Interviewer: The site is a patch of greasy side chains and exposed backbone, with charged residues close by. How does a nanobody cover such mixed chemistry? The target is a sterol-binding domain protein from Bacillota.

Target sequence: MQFTEMLEKVRAGTESASVDGEPVFQFALSGDNGGDFYISVANGKGEVSEGQAEDADVTIEMSDENFNKLLHGKLNATTAFMVGKIKIKGDLSLAMKLQSLLG

Starting nanobody: QVQLVESGGGLVQAGGSLRLSCAASGFTGRIPKMAWYRQAPGKEREWVAAILIESGETRYADSVKGRFTISRDNAKNTVYLQMNSLKPEDTAVYYCNVNAPDSRGLLDEYWGQGTQVTVSA

This is the structural model for those sequences.
């Protein structure tokens, strides 16, 4: 799945994100179809932007291949964290809301 | 000041066993997960095993399933890696890895300095 196709799926999933406040989630995807993007939550909606945010509250690092599996329900987030397929820095409570963020 | 101290590495013949320890100190909050990684010469660091500290749930890389066992002693903030039926391809520096909150409560990643395991044919 191409990076731009992944972002369109993320945009669709975050239209009704169940995340309070106005957190910013930074994603750093490695691999041939990887890239950086961030999701800014406002008014219960996620806005997806390419690149790096100035003030991310949590940073999620993973491969493009594993992110694609996550988007399609083929990767368990807890197991992925255990085995190091998802690296998290920053606010742990926000990291726990990753599934709610992506819809 | 978080510290991770690995011990228990050494030289062993194929088919032998070693037990690694990782003692964690200086944490002010709960540690969600501890893990072991290894890095052989000329190779990328690879994940080996992990344990969720509260539940005791474990996971293993396919290359070590059935031979390695991760366990914990929560009273000592220590995890162990029992390595049985060792093979020459297990030769590597083994690193302890922890994700835990810093002094501000924000999750960060910590690594030990590593312990050498050498398995002779």
């Amino acid at each position: 799945m191409q990076f731009t196709e992944m972002l369109e799926k993320v945009r669709a999933g975050t239209e009704s994100a169940s995340v309070d406040g106005e957190p910013v989630f930074q994603f750093a995807l490695s691999g041939d179809n990887g890239g950086d993007f961030y999701i800014s939550v406002a008014n219960g909606k996620g806005e997806v932007s390419e690149g790096q945010a100035e003030d991310a509250d949590v940073t999620i690092e993973m491969s493009d291949e594993n992110f694609n599996k996550l988007l399609h329900g083929k990767l368990n987030a807890t197991t992925a964290f255990m085995v190091g397929k998802i690296k998290i820095k920053g606010d742990l409570s926000l990291a726990m809301k990753l599934q709610s963020l992506l819809g | 000041q978080v510290q991770l101290v690995e011990s228990g590495g050494g030289l062993v013949q194929a088919g032998g066993s070693l037990r690694l320890s990782c003692a964690a100190s200086g944490f002010t909050g709960r540690i969600p997960k501890m893990a072991w990684y290894r890095q052989a010469p000329g190779k990328e660091r690879e994940w080996v095993a992990a344990i969720l500290i509260e539940s005791g749930e474990t996971r293993y890389a396919d290359s070590v399933k059935g031979r390695f066992t991760i366990s914990r002693d929560n009273a000592k903030n220590t995890v162990y890696l029992q390595m049985n039926s060792l093979k020459p391809e297990d030769t590597a520096v083994y690193y302890c890895n922890v994700n835990a909150p810093d002094s501000r409560g924000l999750l960060d990643e910590y690594w030990g300095q590593g312990t050498q395991v050498t398995v002779s044919a």

Designer: We can take it one substitution at a time, each compared with the running best, which is initially the starting design. The structures and effects on binding all come from computation, not experiment. Numbering is sequential along each chain, with no antibody scheme.

Interviewer: Binder E109, in CDR3, packs against target K87 and forms a salt bridge with it. Would E109L change binding?

Designer: Yes, it is predicted to weaken it. No reliable pose emerges, plausibly because leucine cannot pair with the lysine's charge.

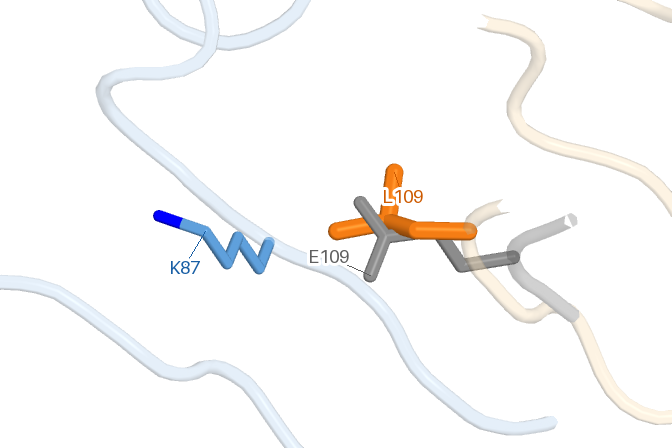
E109L beside target K87, with the old side chain gray, the new one orange and target residues blue. In every panel, a dashed line is a polar contact in that particular model; the text follows the consensus of the predictions, so the two can differ.

Interviewer: Binder N99, also in CDR3, rests on target F81. Is N99R predicted to strengthen or weaken binding?

Designer: To weaken it greatly, leaving the binding mode uncertain. A long, positive side chain probably sits poorly near target F81 and the positive K87.

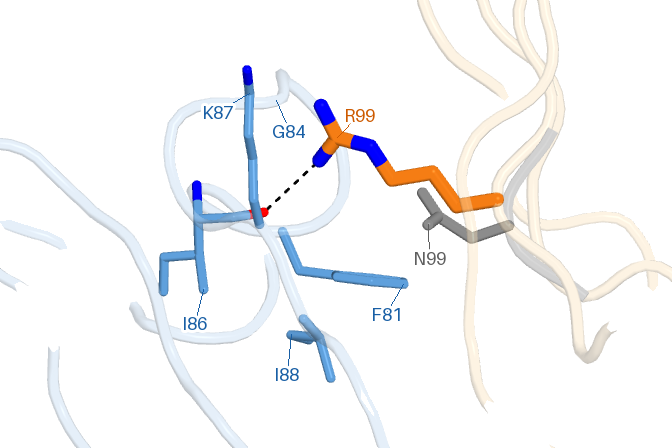
N99R with target F81, K87 and I88.

Interviewer: Binder T58, in CDR2, only grazes target M82. Should T58S be avoided?

Designer: Not necessarily; it's predicted to be neutral. Serine grazes M82 too, so the lost methyl seems unimportant. Binder L107 gains contact with target F81, but the running best stays.

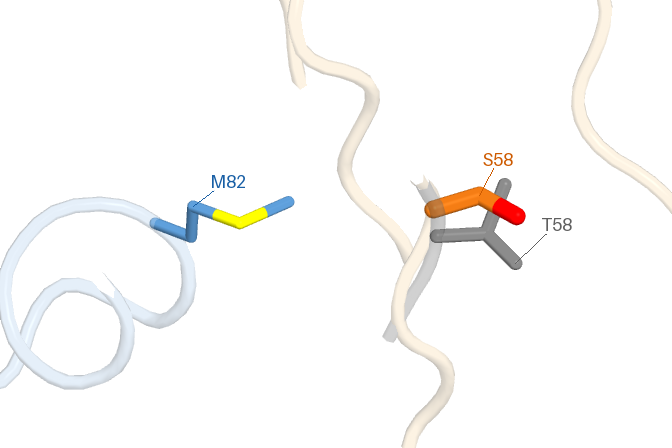
T58S near target M82.

Interviewer: Binder L106, in CDR3, lies against G90 in a target loop. Is L106D a stronger binder?

Designer: No, it is expected to bind about as well, and isn't kept. Aspartate still lies against G90, and binder L107 again reaches target F81. This contact apparently doesn't require a greasy side chain.

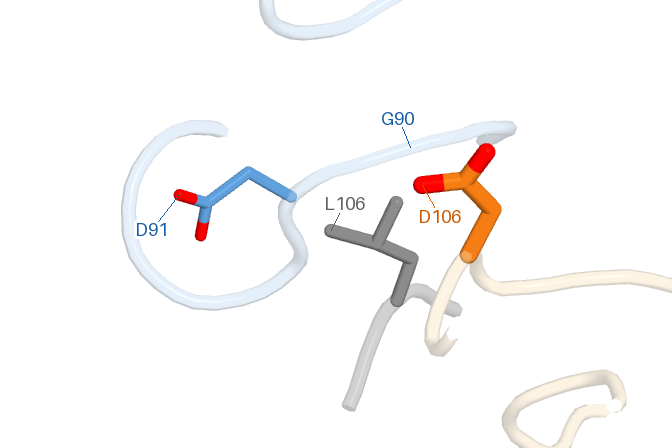
L106D with target G90 and D91.

Interviewer: Binder L107 packs against target I88 and L92, and its backbone hydrogen-bonds to that of G90. Would L107M make a difference?

Designer: Essentially none is predicted, so leucine stays. Methionine keeps those interactions and adds packing with target F81, K89 and G90, while binder N99 hydrogen-bonds to the target's I88 backbone. More contacts need not mean a better design.

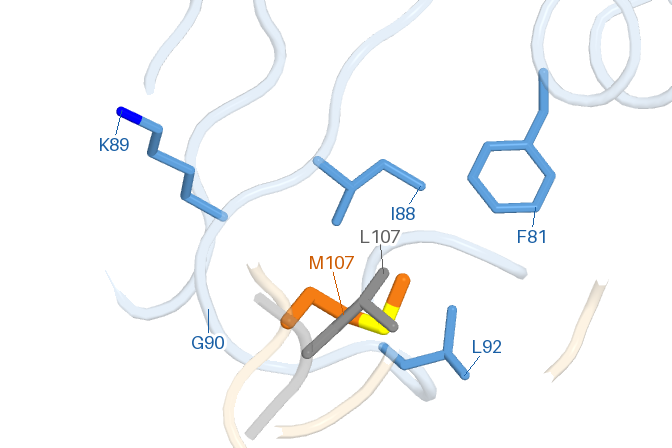
L107M among target F81, I88, K89, G90 and L92.

Interviewer: Back to binder N99, against target F81. Does N99F strengthen or weaken predicted binding?

Designer: It strengthens it, and becomes the running best. The ring packs against target F81 and K87, and binder P32 now meets F81 too. An aromatic neighbor and a lysine's hydrocarbon stem likely suit phenylalanine better than polar asparagine or charged arginine.

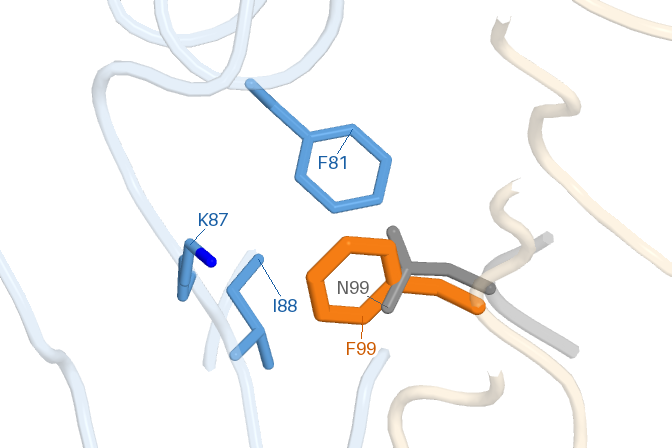
N99F with target F81, K87 and I88.

Interviewer: Binder D108, in CDR3, just brushes target K89. Should D108L be avoided?

Designer: Yes, predicted binding drops sharply, with no dependable pose. Such faint contact doesn't explain that; perhaps the aspartate's charge or its influence on loop shape matters.

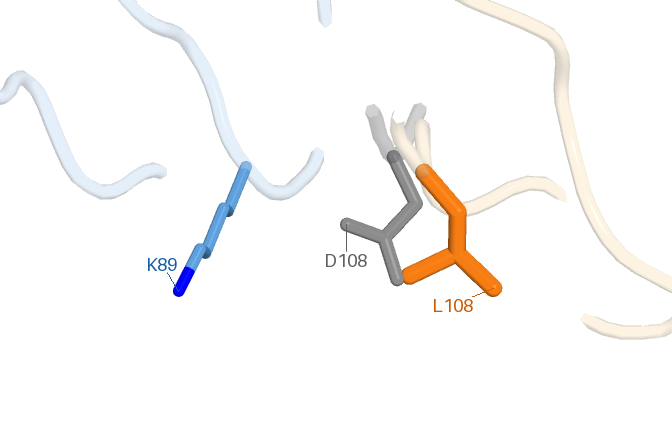
D108L near target K89.

Interviewer: Binder A50, in CDR2, sits against M82 on a target helix. Is A50L a stronger binder?

Designer: No, it's predicted to be far weaker, and the model cannot place it confidently. There is probably too little room for leucine.

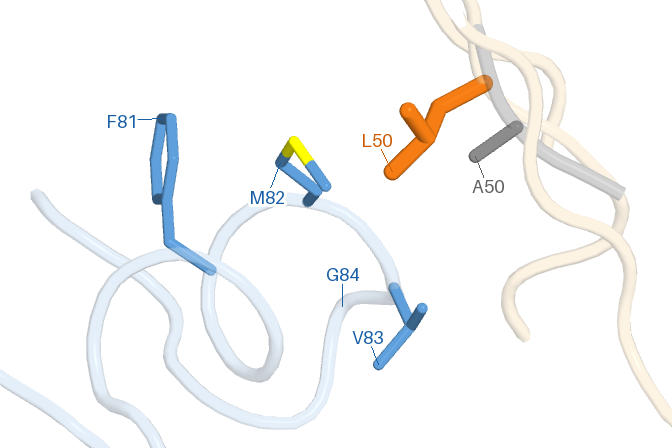
A50L with target F81, M82, V83 and G84.

Interviewer: Binder P101, in CDR3, makes no lasting target contact. Would P101F alter binding?

Designer: Yes, it is predicted to bind more strongly, and joins N99F in the running best. The ring reaches target L92, while binder L107 takes up contact with target F81 and binder P32 loses it. Covering a greasy leucine may help, as may replacing a rigid proline.

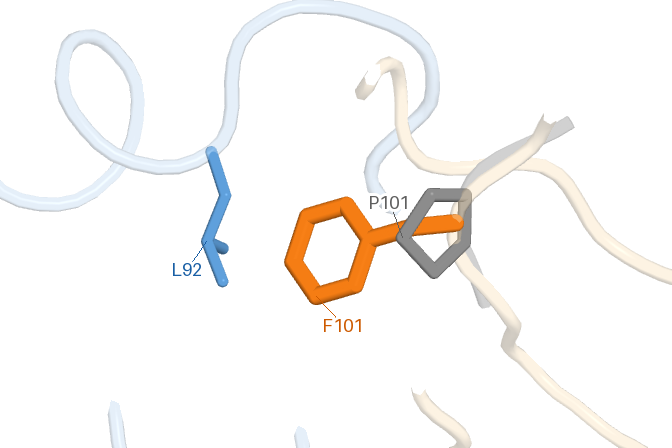
P101F beside target L92.

Interviewer: Is D108S, at the binder aspartate brushing target K89, predicted to strengthen or weaken binding?

Designer: To weaken it. Serine makes no persistent target contact, and being small and polar apparently isn't enough here.

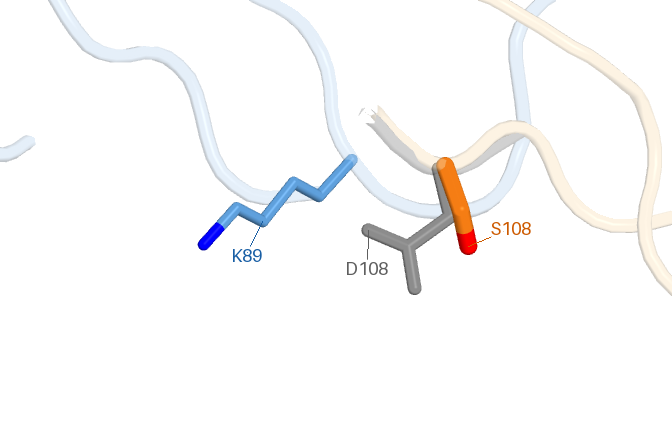
D108S near target K89.

Interviewer: Should D108T, at that same spot by target K89, be avoided?

Designer: Yes, modelled binding falls steeply. Threonine has no stable target contact, although binder K33 gains a hydrogen bond to the target's M82 backbone. Leucine, serine and threonine all remove a negative charge near a lysine, a possible common cause.

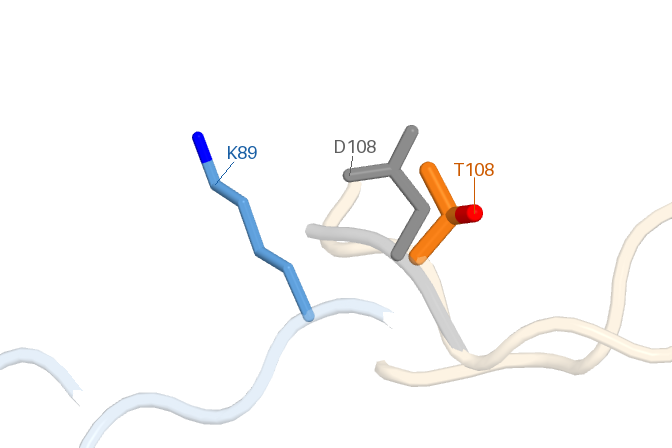
D108T near target K89.

Interviewer: Binder L52, in CDR2, packs against target M82. Is L52H a stronger binder?

Designer: No, it is predicted to be much weaker, without a trustworthy pose. A flat, polar ring is probably a poor partner for this methionine.

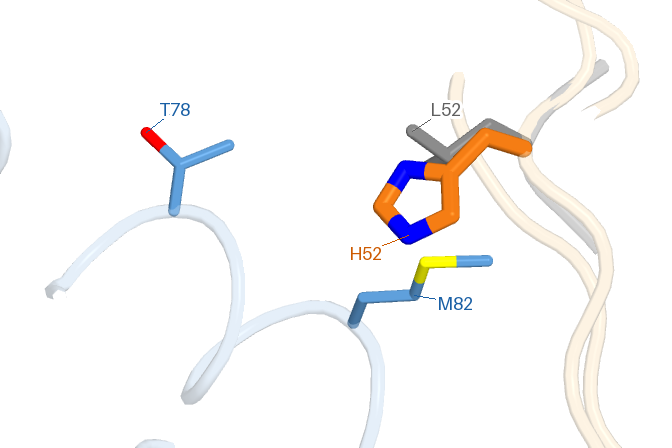
L52H laid onto the earlier design's pose, with target T78 and M82.

Interviewer: Would E109Q, at the binder's salt bridge to target K87, change binding?

Designer: Yes, predicted binding is far weaker. Glutamine only skims target E61 and K87, though binder D108 settles against target K89. Glutamine nearly matches glutamate's shape, which points to the missing charge.

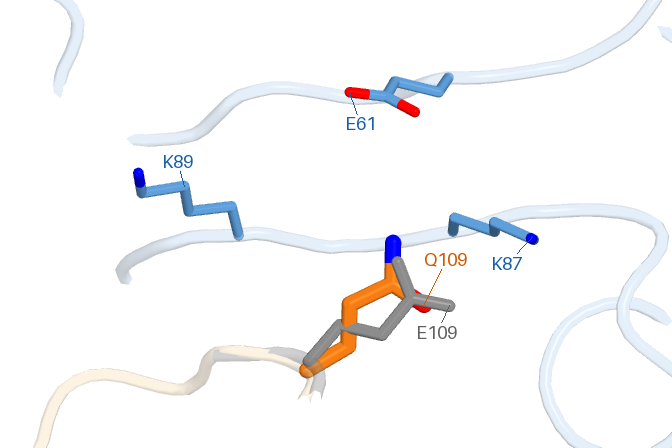
E109Q with target E61, K87 and K89.

Interviewer: Binder F101 rests on target L92. Is F101H predicted to strengthen or weaken binding?

Designer: Neither; it stays about the same, and phenylalanine remains. Histidine scarcely reaches L92, which binder P32 now contacts. That may compensate, or the earlier gain may owe more to losing proline than to close packing.

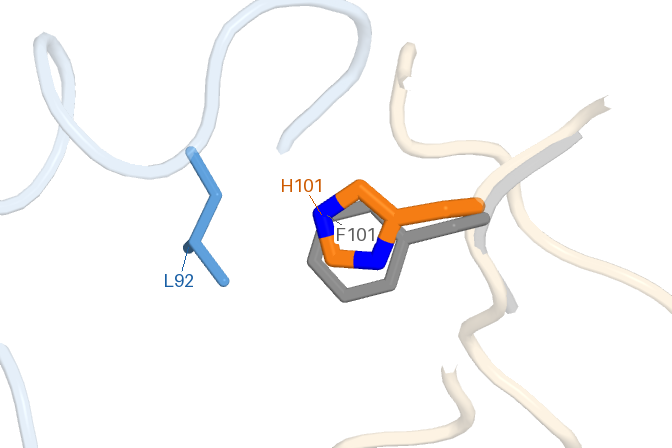
F101H beside target L92.

Interviewer: Should L52I, where the binder's leucine meets target M82, be avoided?

Designer: Not necessarily; it's computed to be neutral, though not carried forward. Isoleucine still packs against M82, suggesting that aliphatic character matters more than exact branching.

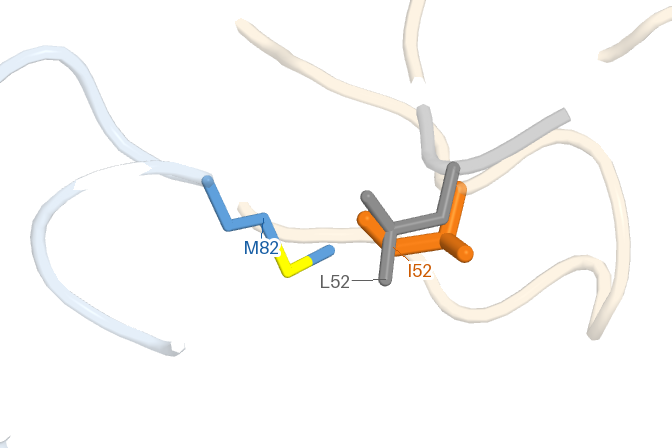
L52I beside target M82.

Interviewer: E109D shortens the binder side chain paired with target K87. Is it a stronger binder?

Designer: No, far weaker in the prediction, with no convincing pose. Aspartate keeps the charge, so the salt bridge seems to need glutamate's reach as well.

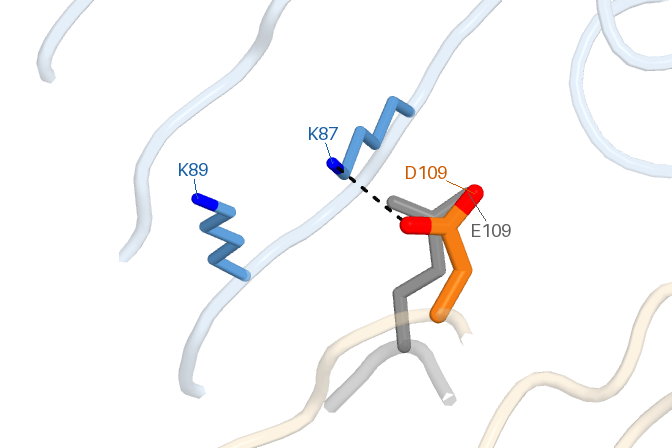
E109D with target K87 and K89.

Interviewer: Binder R59, in CDR2, lies against target M82 and V83. Would R59L affect binding?

Designer: Yes, it is expected to weaken it greatly. Leucine keeps M82 but loses V83. Arginine's length may be needed to span both, and its polar tip, which hydrogen-bonds to target T79 in the starting design, may also contribute.

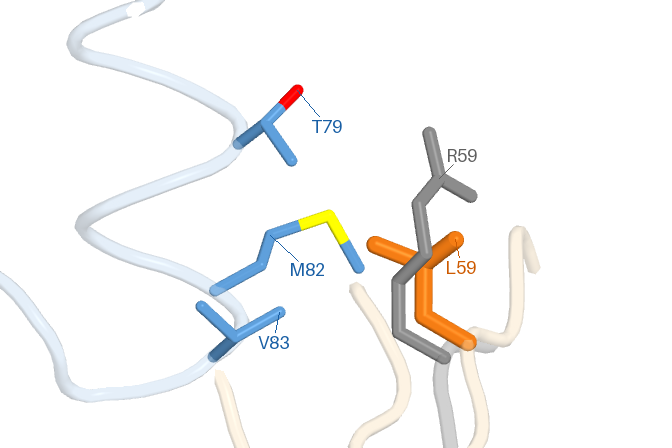
R59L with target T79, M82 and V83.

Interviewer: Binder P32, in CDR1, has no consistent target contact in the running best. Is P32L predicted to strengthen or weaken binding?

Designer: To strengthen it greatly, making it the running best. Leucine packs against target F81, although binder E57 loses contact with target M82. The longer greasy side chain likely covers the aromatic ring more steadily than proline.

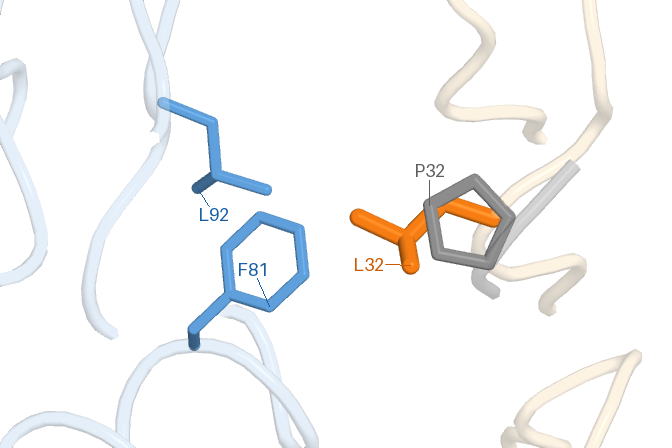
P32L with target F81 and L92.

Interviewer: Should A50V, at the binder alanine against target M82, be avoided?

Designer: Not necessarily; predicted binding is about level, so alanine stays. Valine packs against M82, binder E57 regains that contact, and binder K33 swaps packing on M82 for a hydrogen bond to its backbone. There seems to be room for valine, though not leucine.

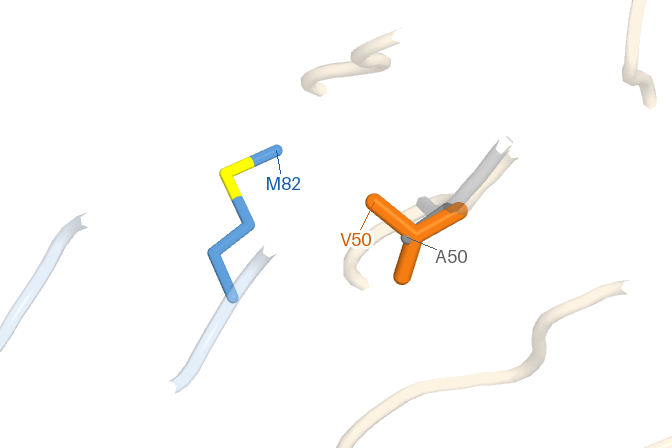
A50V beside target M82.

Interviewer: Which design is best overall?

Designer: The one carrying P32L, N99F and P101F. It is predicted to bind far better than the start, with a confidently modelled interface.

Final nanobody: QVQLVESGGGLVQAGGSLRLSCAASGFTGRILKMAWYRQAPGKEREWVAAILIESGETRYADSVKGRFTISRDNAKNTVYLQMNSLKPEDTAVYYCNVFAFDSRGLLDEYWGQGTQVTVSA

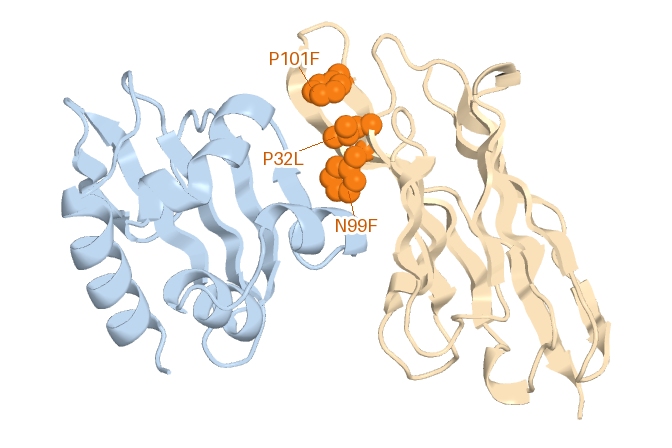
The final complex, with the target pale blue, the binder pale orange and side chains that differ from the start as orange spheres.

Interviewer: So what does this target want from a binder?

Designer: The predictions favor greasy cover for target F81, from leucine at binder position 32 and phenylalanine at 99, plus phenylalanine or histidine at 101 near target L92. Around target M82 and V83, they favor alanine or valine at binder 50, leucine or isoleucine at 52, and arginine at 59.

Binder K33 and L107 hydrogen-bond to the target's backbone at F81 and G90, and framework W47 rests on target V83, though K33 and W47 are untested. Binder 107 also accepts methionine, while 58 and 106 tolerate the substitutions tried.

Near target K87 and K89, the predictions favor glutamate at binder 109 and aspartate at 108. They argue against neutralizing either, shortening 109, or placing arginine at 99, histidine at 52, or leucine at 50 or 59.